# Reading a nanobody interface on a MoaD/ThiS family protein

The target is a MoaD/ThiS family protein from a Chloroflexota bacterium, a member of a family of small sulfur carriers.

Target sequence: MQLYLGGHLNWYEPCKRGWITVPLAETTPLAAVLARLGVPASEVAIVTINRRVVALQDARVSDGDTVELYPPIGGG

The binder is a 125-residue nanobody, numbered sequentially along its chain.

Starting sequence: QVQLQESGGGTVQPGGSLKLSCSAAPEFLRSMDDVGWFRQAPGQEREFVAGIDLSSGHTYYADSVKGRFTISRDNAMNAVYLQMNSVKAEDTAVYYCAALKDYYDDDYPSNENYWGQGTQVTVSS

The target's site includes helical residues His8, Asn10, Trp11 and Tyr12, strand residues Tyr4, Leu5 and Trp19, and nearby loops, including a glycine-rich tail. Every structure and binding effect here is computed, not measured. Each step makes replacements in the parent, the best design so far, and is judged against it.

## CDR2 and CDR3 around the target's helix

What does Y60F/D102S/Y108V do to the starting design?

Result: The set is predicted to be harmless, but brings no gain and is not kept. In the parent, binder Tyr60 rests against target His8 and Trp11, Asp102 hydrogen-bonds to the backbone of target Gly7, and Tyr108 has no steady partner. The variant has no reliable pose, so contacts cannot explain the tie.

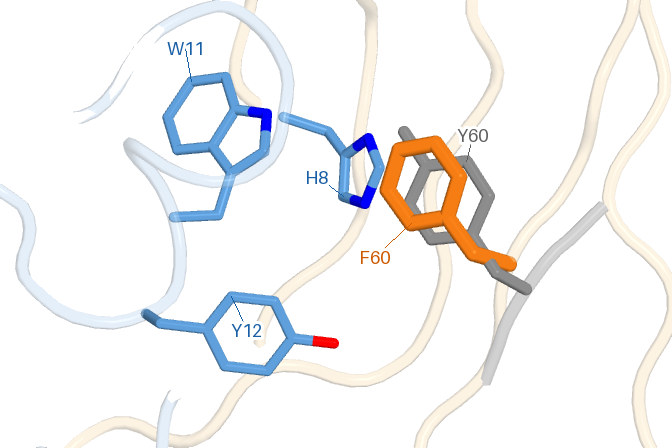
Y60F near target His8, Trp11 and Tyr12, with the old side chain gray, the new one orange and target residues blue. Here and below, any dashes link polar atoms that lie close in one sampled model; only those that persist from model to model count as bonds in the text.

How does S55I/N113T fare?

Result: This pair is predicted to be helpful and becomes the parent. Binder Asn113 hydrogen-bonds to target Asn10, Trp11 and the Lys16 backbone. Threonine keeps only the Trp11 bond but also packs against that ring, as does binder Ala98 now. Ile55 only grazes the target's tail. Closer packing around target Trp11 may explain the gain, though neither replacement is tested alone.

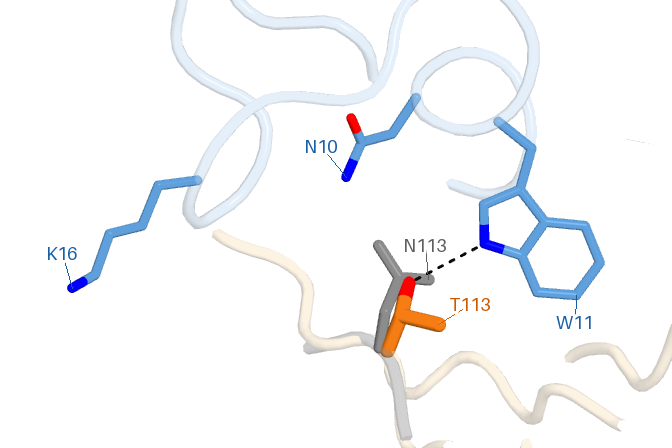
N113T beside target Asn10, Trp11 and Lys16.

## CDR3 beside target Tyr4 and Asn10

What follows from D53N/N111Y/T113N?

Result: The combination is predicted to be very harmful, and no dependable pose emerges. The parent's Asn111 hydrogen-bonds to target Tyr4, Asn10 and the backbones of Leu5 and Arg17, a network that a bulky tyrosine probably cannot reproduce. The step also removes binder Thr113 and alters Asp53, which skims the target's tail, so the blame may be shared.

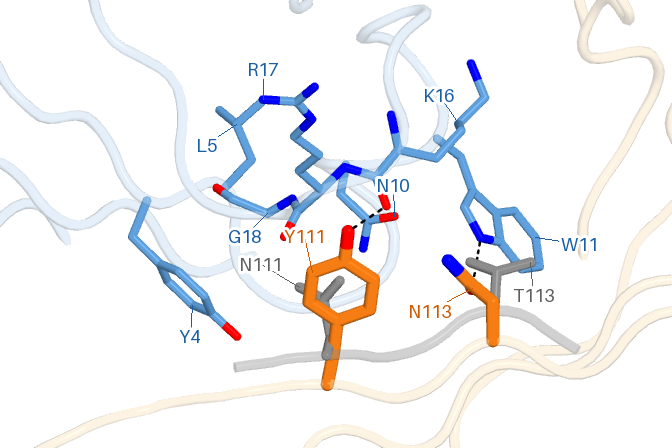
N111Y/T113N among target Tyr4, Leu5, Asn10, Trp11 and Arg17.

And D102S/N111S?

Result: These replacements are predicted to be harmful. Binder Ser111 keeps only the hydrogen bond to target Asn10, perhaps being too short for the rest. Binder Ser102 gives up aspartate's bond to target Gly7.

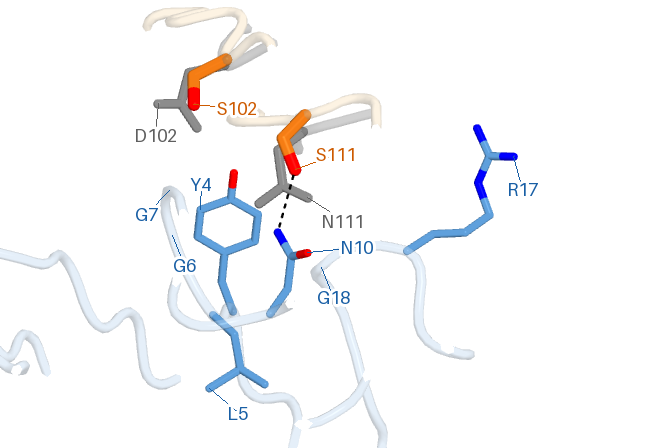
N111S/D102S near target Tyr4, Leu5, Gly7 and Asn10.

What happens with D102S/E112I?

Result: This pair is predicted to be harmless, and the parent stays. The bond to target Gly7 disappears again, as does binder Glu112's faint contact with target Arg17. Both seem dispensable, which points to N111S as the likelier cost in the previous step.

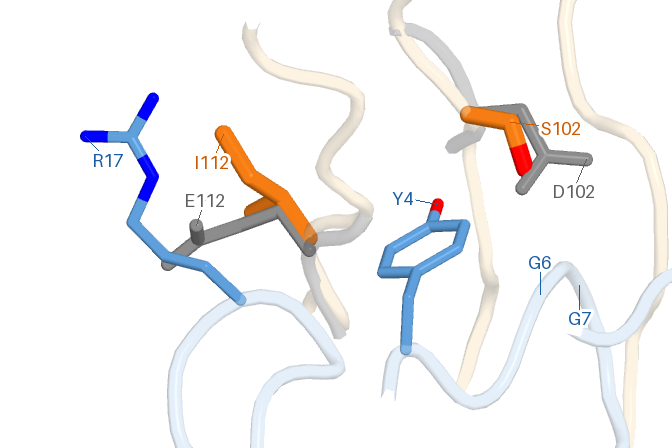
D102S/E112I near target Tyr4, Gly7 and Arg17.

Where does Y104W/D106P/N111V lead?

Result: Overall, it is predicted to be harmful. Binder Trp104 makes new contacts with target Tyr70 and Gly75, and Pro106 gains a backbone hydrogen bond to target Arg51. Binder Val111, however, merely leans on target Asn10. The lost hydrogen bonds at 111 plausibly outweigh the additions.

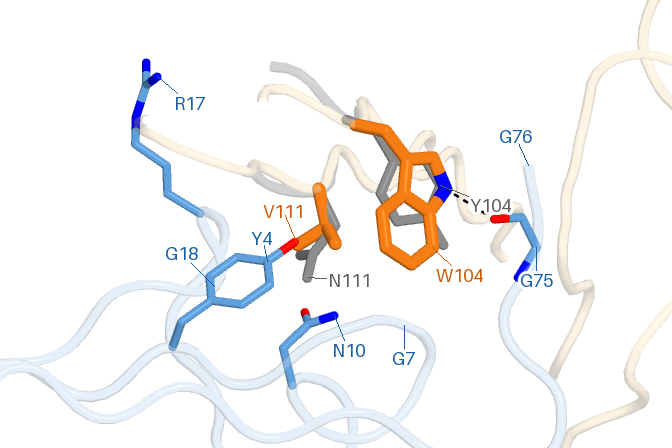
N111V/Y104W near target Tyr4, Asn10, Arg17 and Gly75.

How about N111L/E112V?

Result: The pair is predicted to be strongly harmful. Binder Leu111 fits against target Tyr4, Asn10 and Gly18 but makes none of asparagine's hydrogen bonds, while Val112 loses a faint touch on target Arg17. Leucine is close to asparagine in size, so filling this space is apparently not enough.

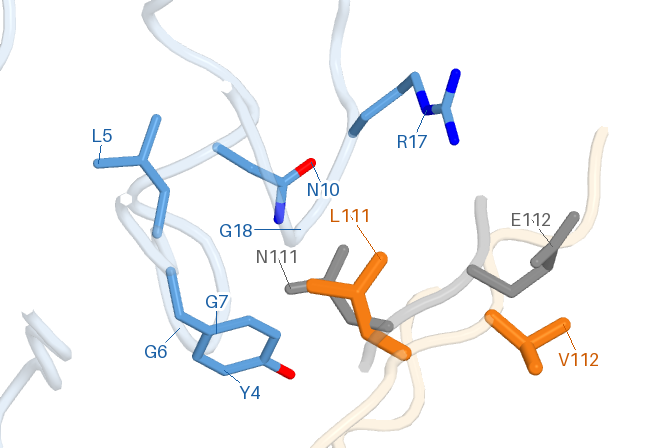
N111L/E112V near target Tyr4, Asn10, Arg17 and Gly18.

What comes of D53K/L100Y/D106N?

Result: It is predicted to be very harmful, leaving the binder's placement uncertain. The parent's Leu100 nestles against target Gly7, His8 and Trp11, where tyrosine may be too large. The two aspartates make only marginal contacts, but replacing them also shifts the binder's charge.

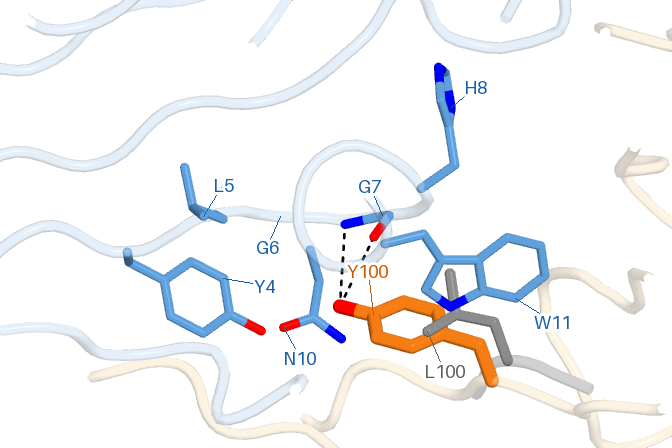
L100Y beside target Gly7, His8 and Trp11.

What is the effect of D102R/N111F?

Result: Together they are predicted to be severely harmful, with no trustworthy pose. Phenylalanine cannot supply the side-chain hydrogen bonds of binder Asn111, and arginine puts a long, oppositely charged group where Asp102 meets target Gly7. Either could contribute.

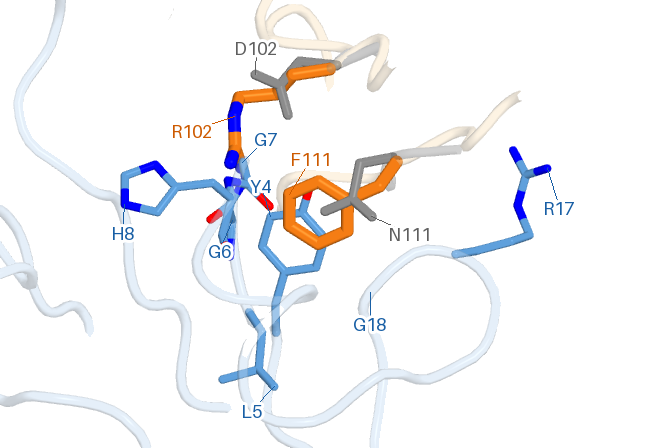
N111F/D102R laid onto the parent's pose, near target Tyr4, Leu5, Gly7 and Arg17.

## The loops around target His8 and Trp11

How does the design respond to V35F/Y60Q?

Result: The change is predicted to be very harmful, and the model cannot settle on a pose. Glutamine removes the binder ring that lies against target His8. Phenylalanine adds bulk where binder Val35 just reaches target Trp11, possibly crowding the nanobody's own fold.

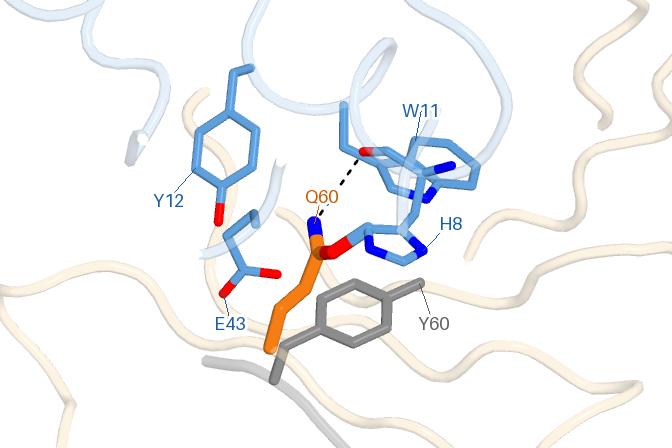
Y60Q near target His8, Trp11, Tyr12 and Glu43.

What about D102L/D106E/E112S?

Result: This trio is predicted to be highly harmful and yields no reliable pose. The parent's contacts are modest: one bond to target Gly7 and light touches on target Arg51 and Arg17. They do not explain so large a loss.

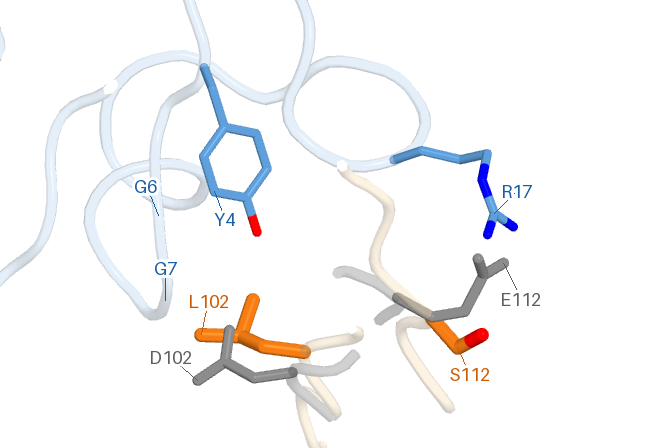
D102L/E112S laid onto the parent's pose, near target Tyr4, Gly7 and Arg17.

What does H58F/Y60F/D102S bring?

Result: The set is predicted to be helpful, and all three carry forward. Binder His58 has no steady partner, whereas Phe58 lies against target Glu43 and Gly76. Binder Phe60 keeps target His8 and adds Trp11, while Ser102 drops the bond to target Gly7. A broader aromatic surface on CDR2 is a plausible cause, though no replacement is isolated.

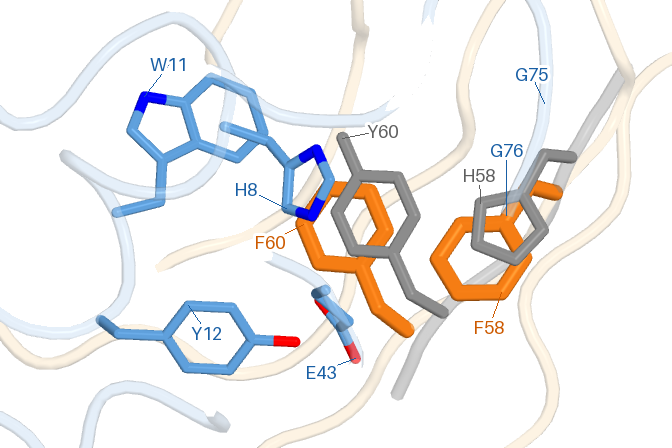
Y60F/H58F near target His8, Trp11, Tyr12, Glu43 and Gly76.

How does A98V/Y104W compare with this parent?

Result: It is predicted to be very harmful, without a credible pose. Binder Ala98 already touches target Trp11, so valine may not have room. Tryptophan also enlarges binder Tyr104, which only brushes target Tyr70.

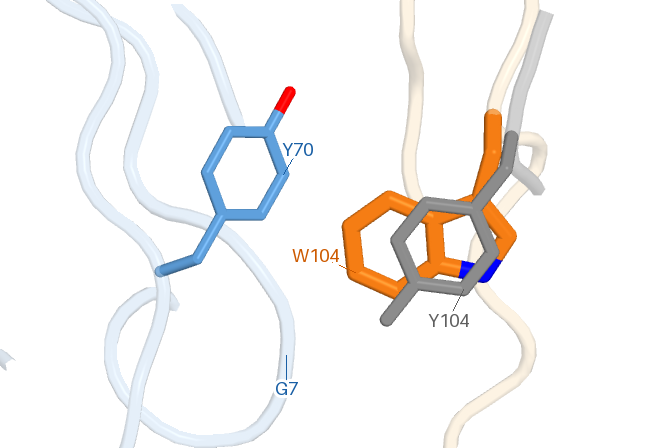
Y104W near target Gly7 and Tyr70.

What does F60L/Y108M change?

Result: The pair is predicted to be strongly harmful, and the binder shifts. Its Leu60 contacts target Trp11 and Tyr12 but leaves His8, while Met108 keeps tyrosine's contact with target Trp19. Despite new contacts elsewhere, binder Phe48, Ala98 and Leu100 each lose one. A flat ring at 60 may help hold the arrangement together.

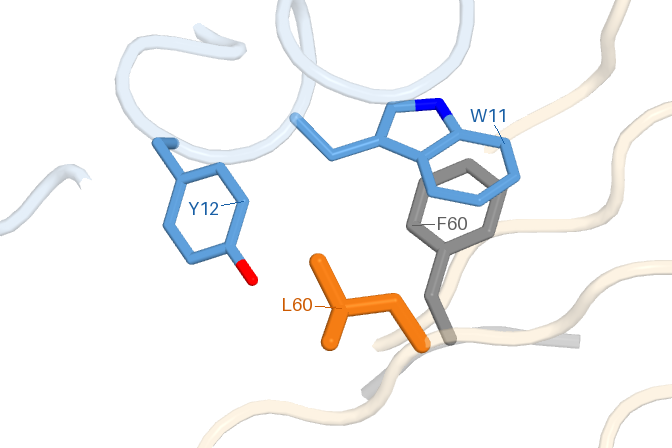
F60L near target Trp11 and Tyr12, with the old binder laid onto the new pose.

And F60Y/L100K?

Result: These are predicted to be very harmful, and the pose becomes uncertain. Earlier parents carry Tyr60, so suspicion falls more on binder Lys100, which would put a charge where leucine covers target Gly7 and Trp11.

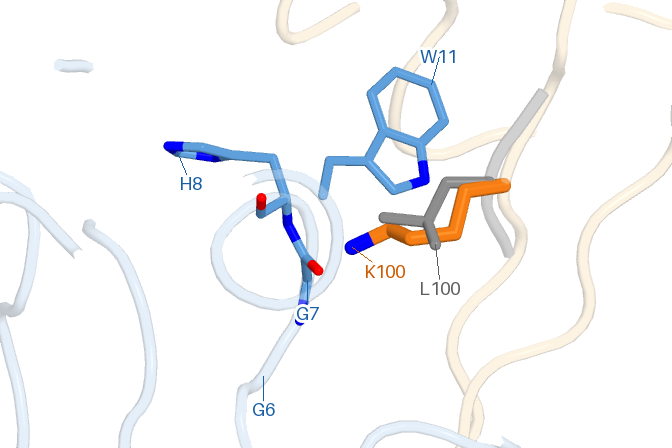
L100K laid onto the parent's pose, beside target Gly7, His8 and Trp11.

What happens with A98I/T113M?

Result: The step is predicted to be severely harmful. Both binder positions lose target Trp11: Ile98 has no steady contact, and Met113 trades threonine's hydrogen bond and packing for glancing contacts with target Asn10 and Lys16. Larger side chains seem to fit poorly beside this ring.

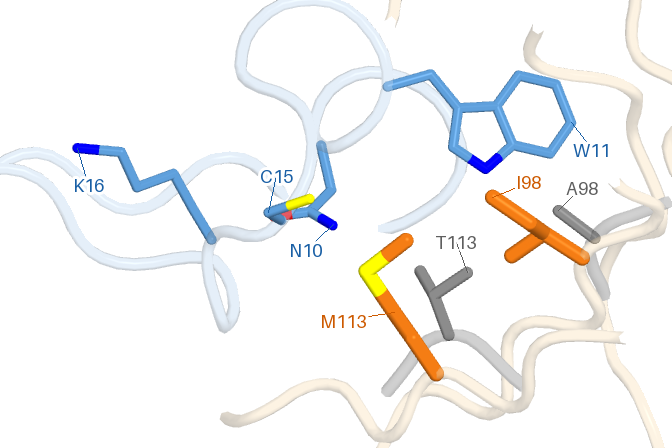
T113M/A98I near target Asn10, Trp11 and Lys16.

## CDR1 and CDR3 from target Gly7 to Trp19

How does D33Q/Y108V turn out?

Result: The pair is predicted to be helpful and forms the new parent. Binder Gln33 lightly reaches target Gly7, His8 and Pro71, where aspartate has no steady contact. Binder Val108 keeps the contact with target Trp19, and Phe58 gains target His8. Removing a charge near the interface may help, but these small shifts do not clearly explain the gain.

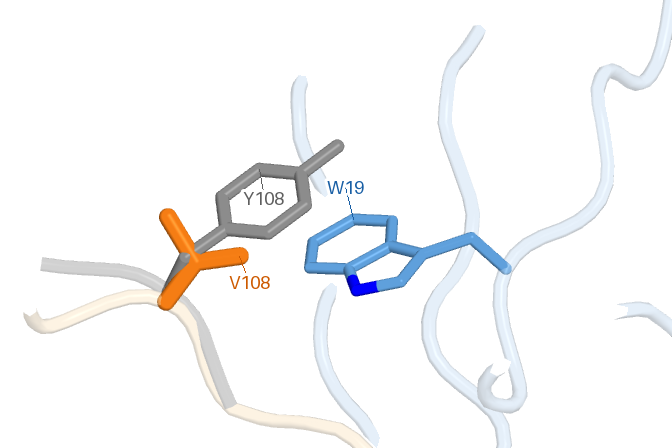
Y108V beside target Trp19.

What follows from L100I/D107W/N111Q?

Result: The combination is predicted to be very harmful, with no dependable pose. Glutamine keeps binder Asn111's amide but extends it by a carbon, possibly misplacing its hydrogen bonds. Isoleucine reshapes the contact with target Gly7 and Trp11, and tryptophan adds bulk near target Arg51. Their effects cannot be separated.

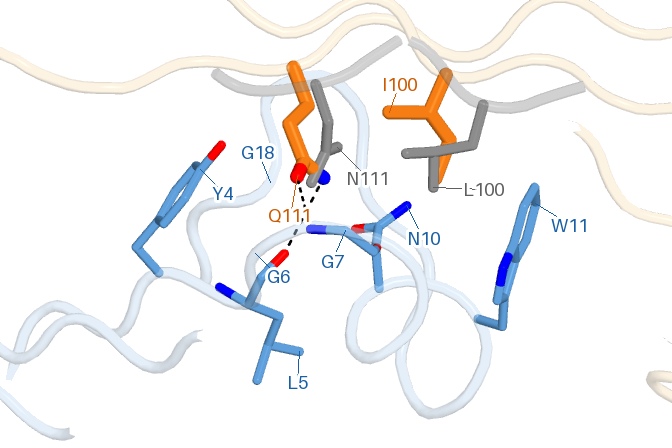
N111Q/L100I near target Tyr4, Leu5, Gly7, Asn10 and Trp11.

What does L100V/S110Y do?

Result: It is predicted to be strongly harmful. Binder Tyr110 settles against target Arg17 and Trp19, far more contact than serine makes. Yet the shorter Val100 loses target Gly7, and binder Thr113 loses its hydrogen bond to target Trp11. The added contact apparently cannot make up for a disturbed center.

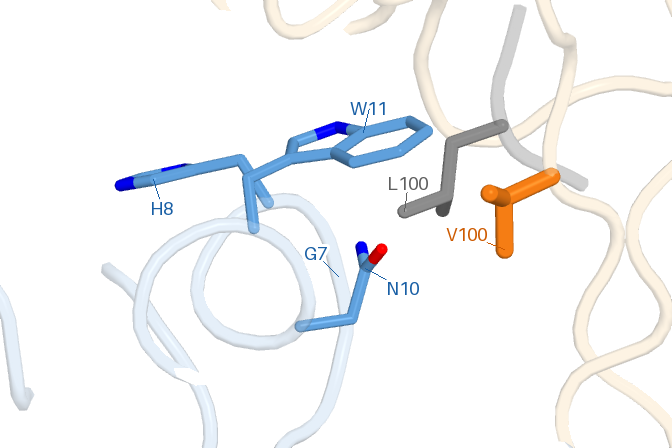
L100V near target Gly7, His8, Asn10 and Trp11.

## The whole interface

The best design carries D33Q/S55I/H58F/Y60F/D102S/Y108V/N113T. It is predicted to be far better than the start, with moderate confidence in the modelled interface.

Final sequence: QVQLQESGGGTVQPGGSLKLSCSAAPEFLRSMQDVGWFRQAPGQEREFVAGIDLISGFTFYADSVKGRFTISRDNAMNAVYLQMNSVKAEDTAVYYCAALKSYYDDDVPSNETYWGQGTQVTVSS

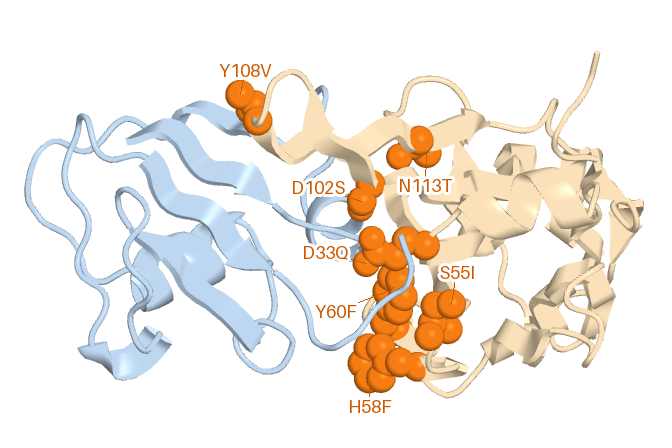
The final complex, with the target pale blue, the binder pale orange and side chains that differ from the start as orange spheres.

The predictions favor a close-fitting shell around target Trp11, built from binder Asp34, Phe38, Phe48, Phe60, Ala98, Leu100 and Thr113. They favor a small side chain at 98, leucine at 100, and threonine at 113, where it both packs and hydrogen-bonds. Aromatic rings at binder 58 and 60 suit target His8 and its neighbors.

Beside this shell, the predictions favor binder Asn111, a compact polar residue that bonds to target Asn10 and the Leu5 and Arg17 backbones. Binder Val108 and Pro109 supply nonpolar contact with target Trp19. At the edges, binder Ile55 meets target Gly74, and Asp105 forms a salt bridge with target Arg17.

Every step that replaces binder Asn111 or Leu100, enlarges Ala98 or removes the ring at 60 is predicted to be harmful, although each also includes other replacements. The predictions therefore favor avoiding those changes, even when they come with new contacts at the rim.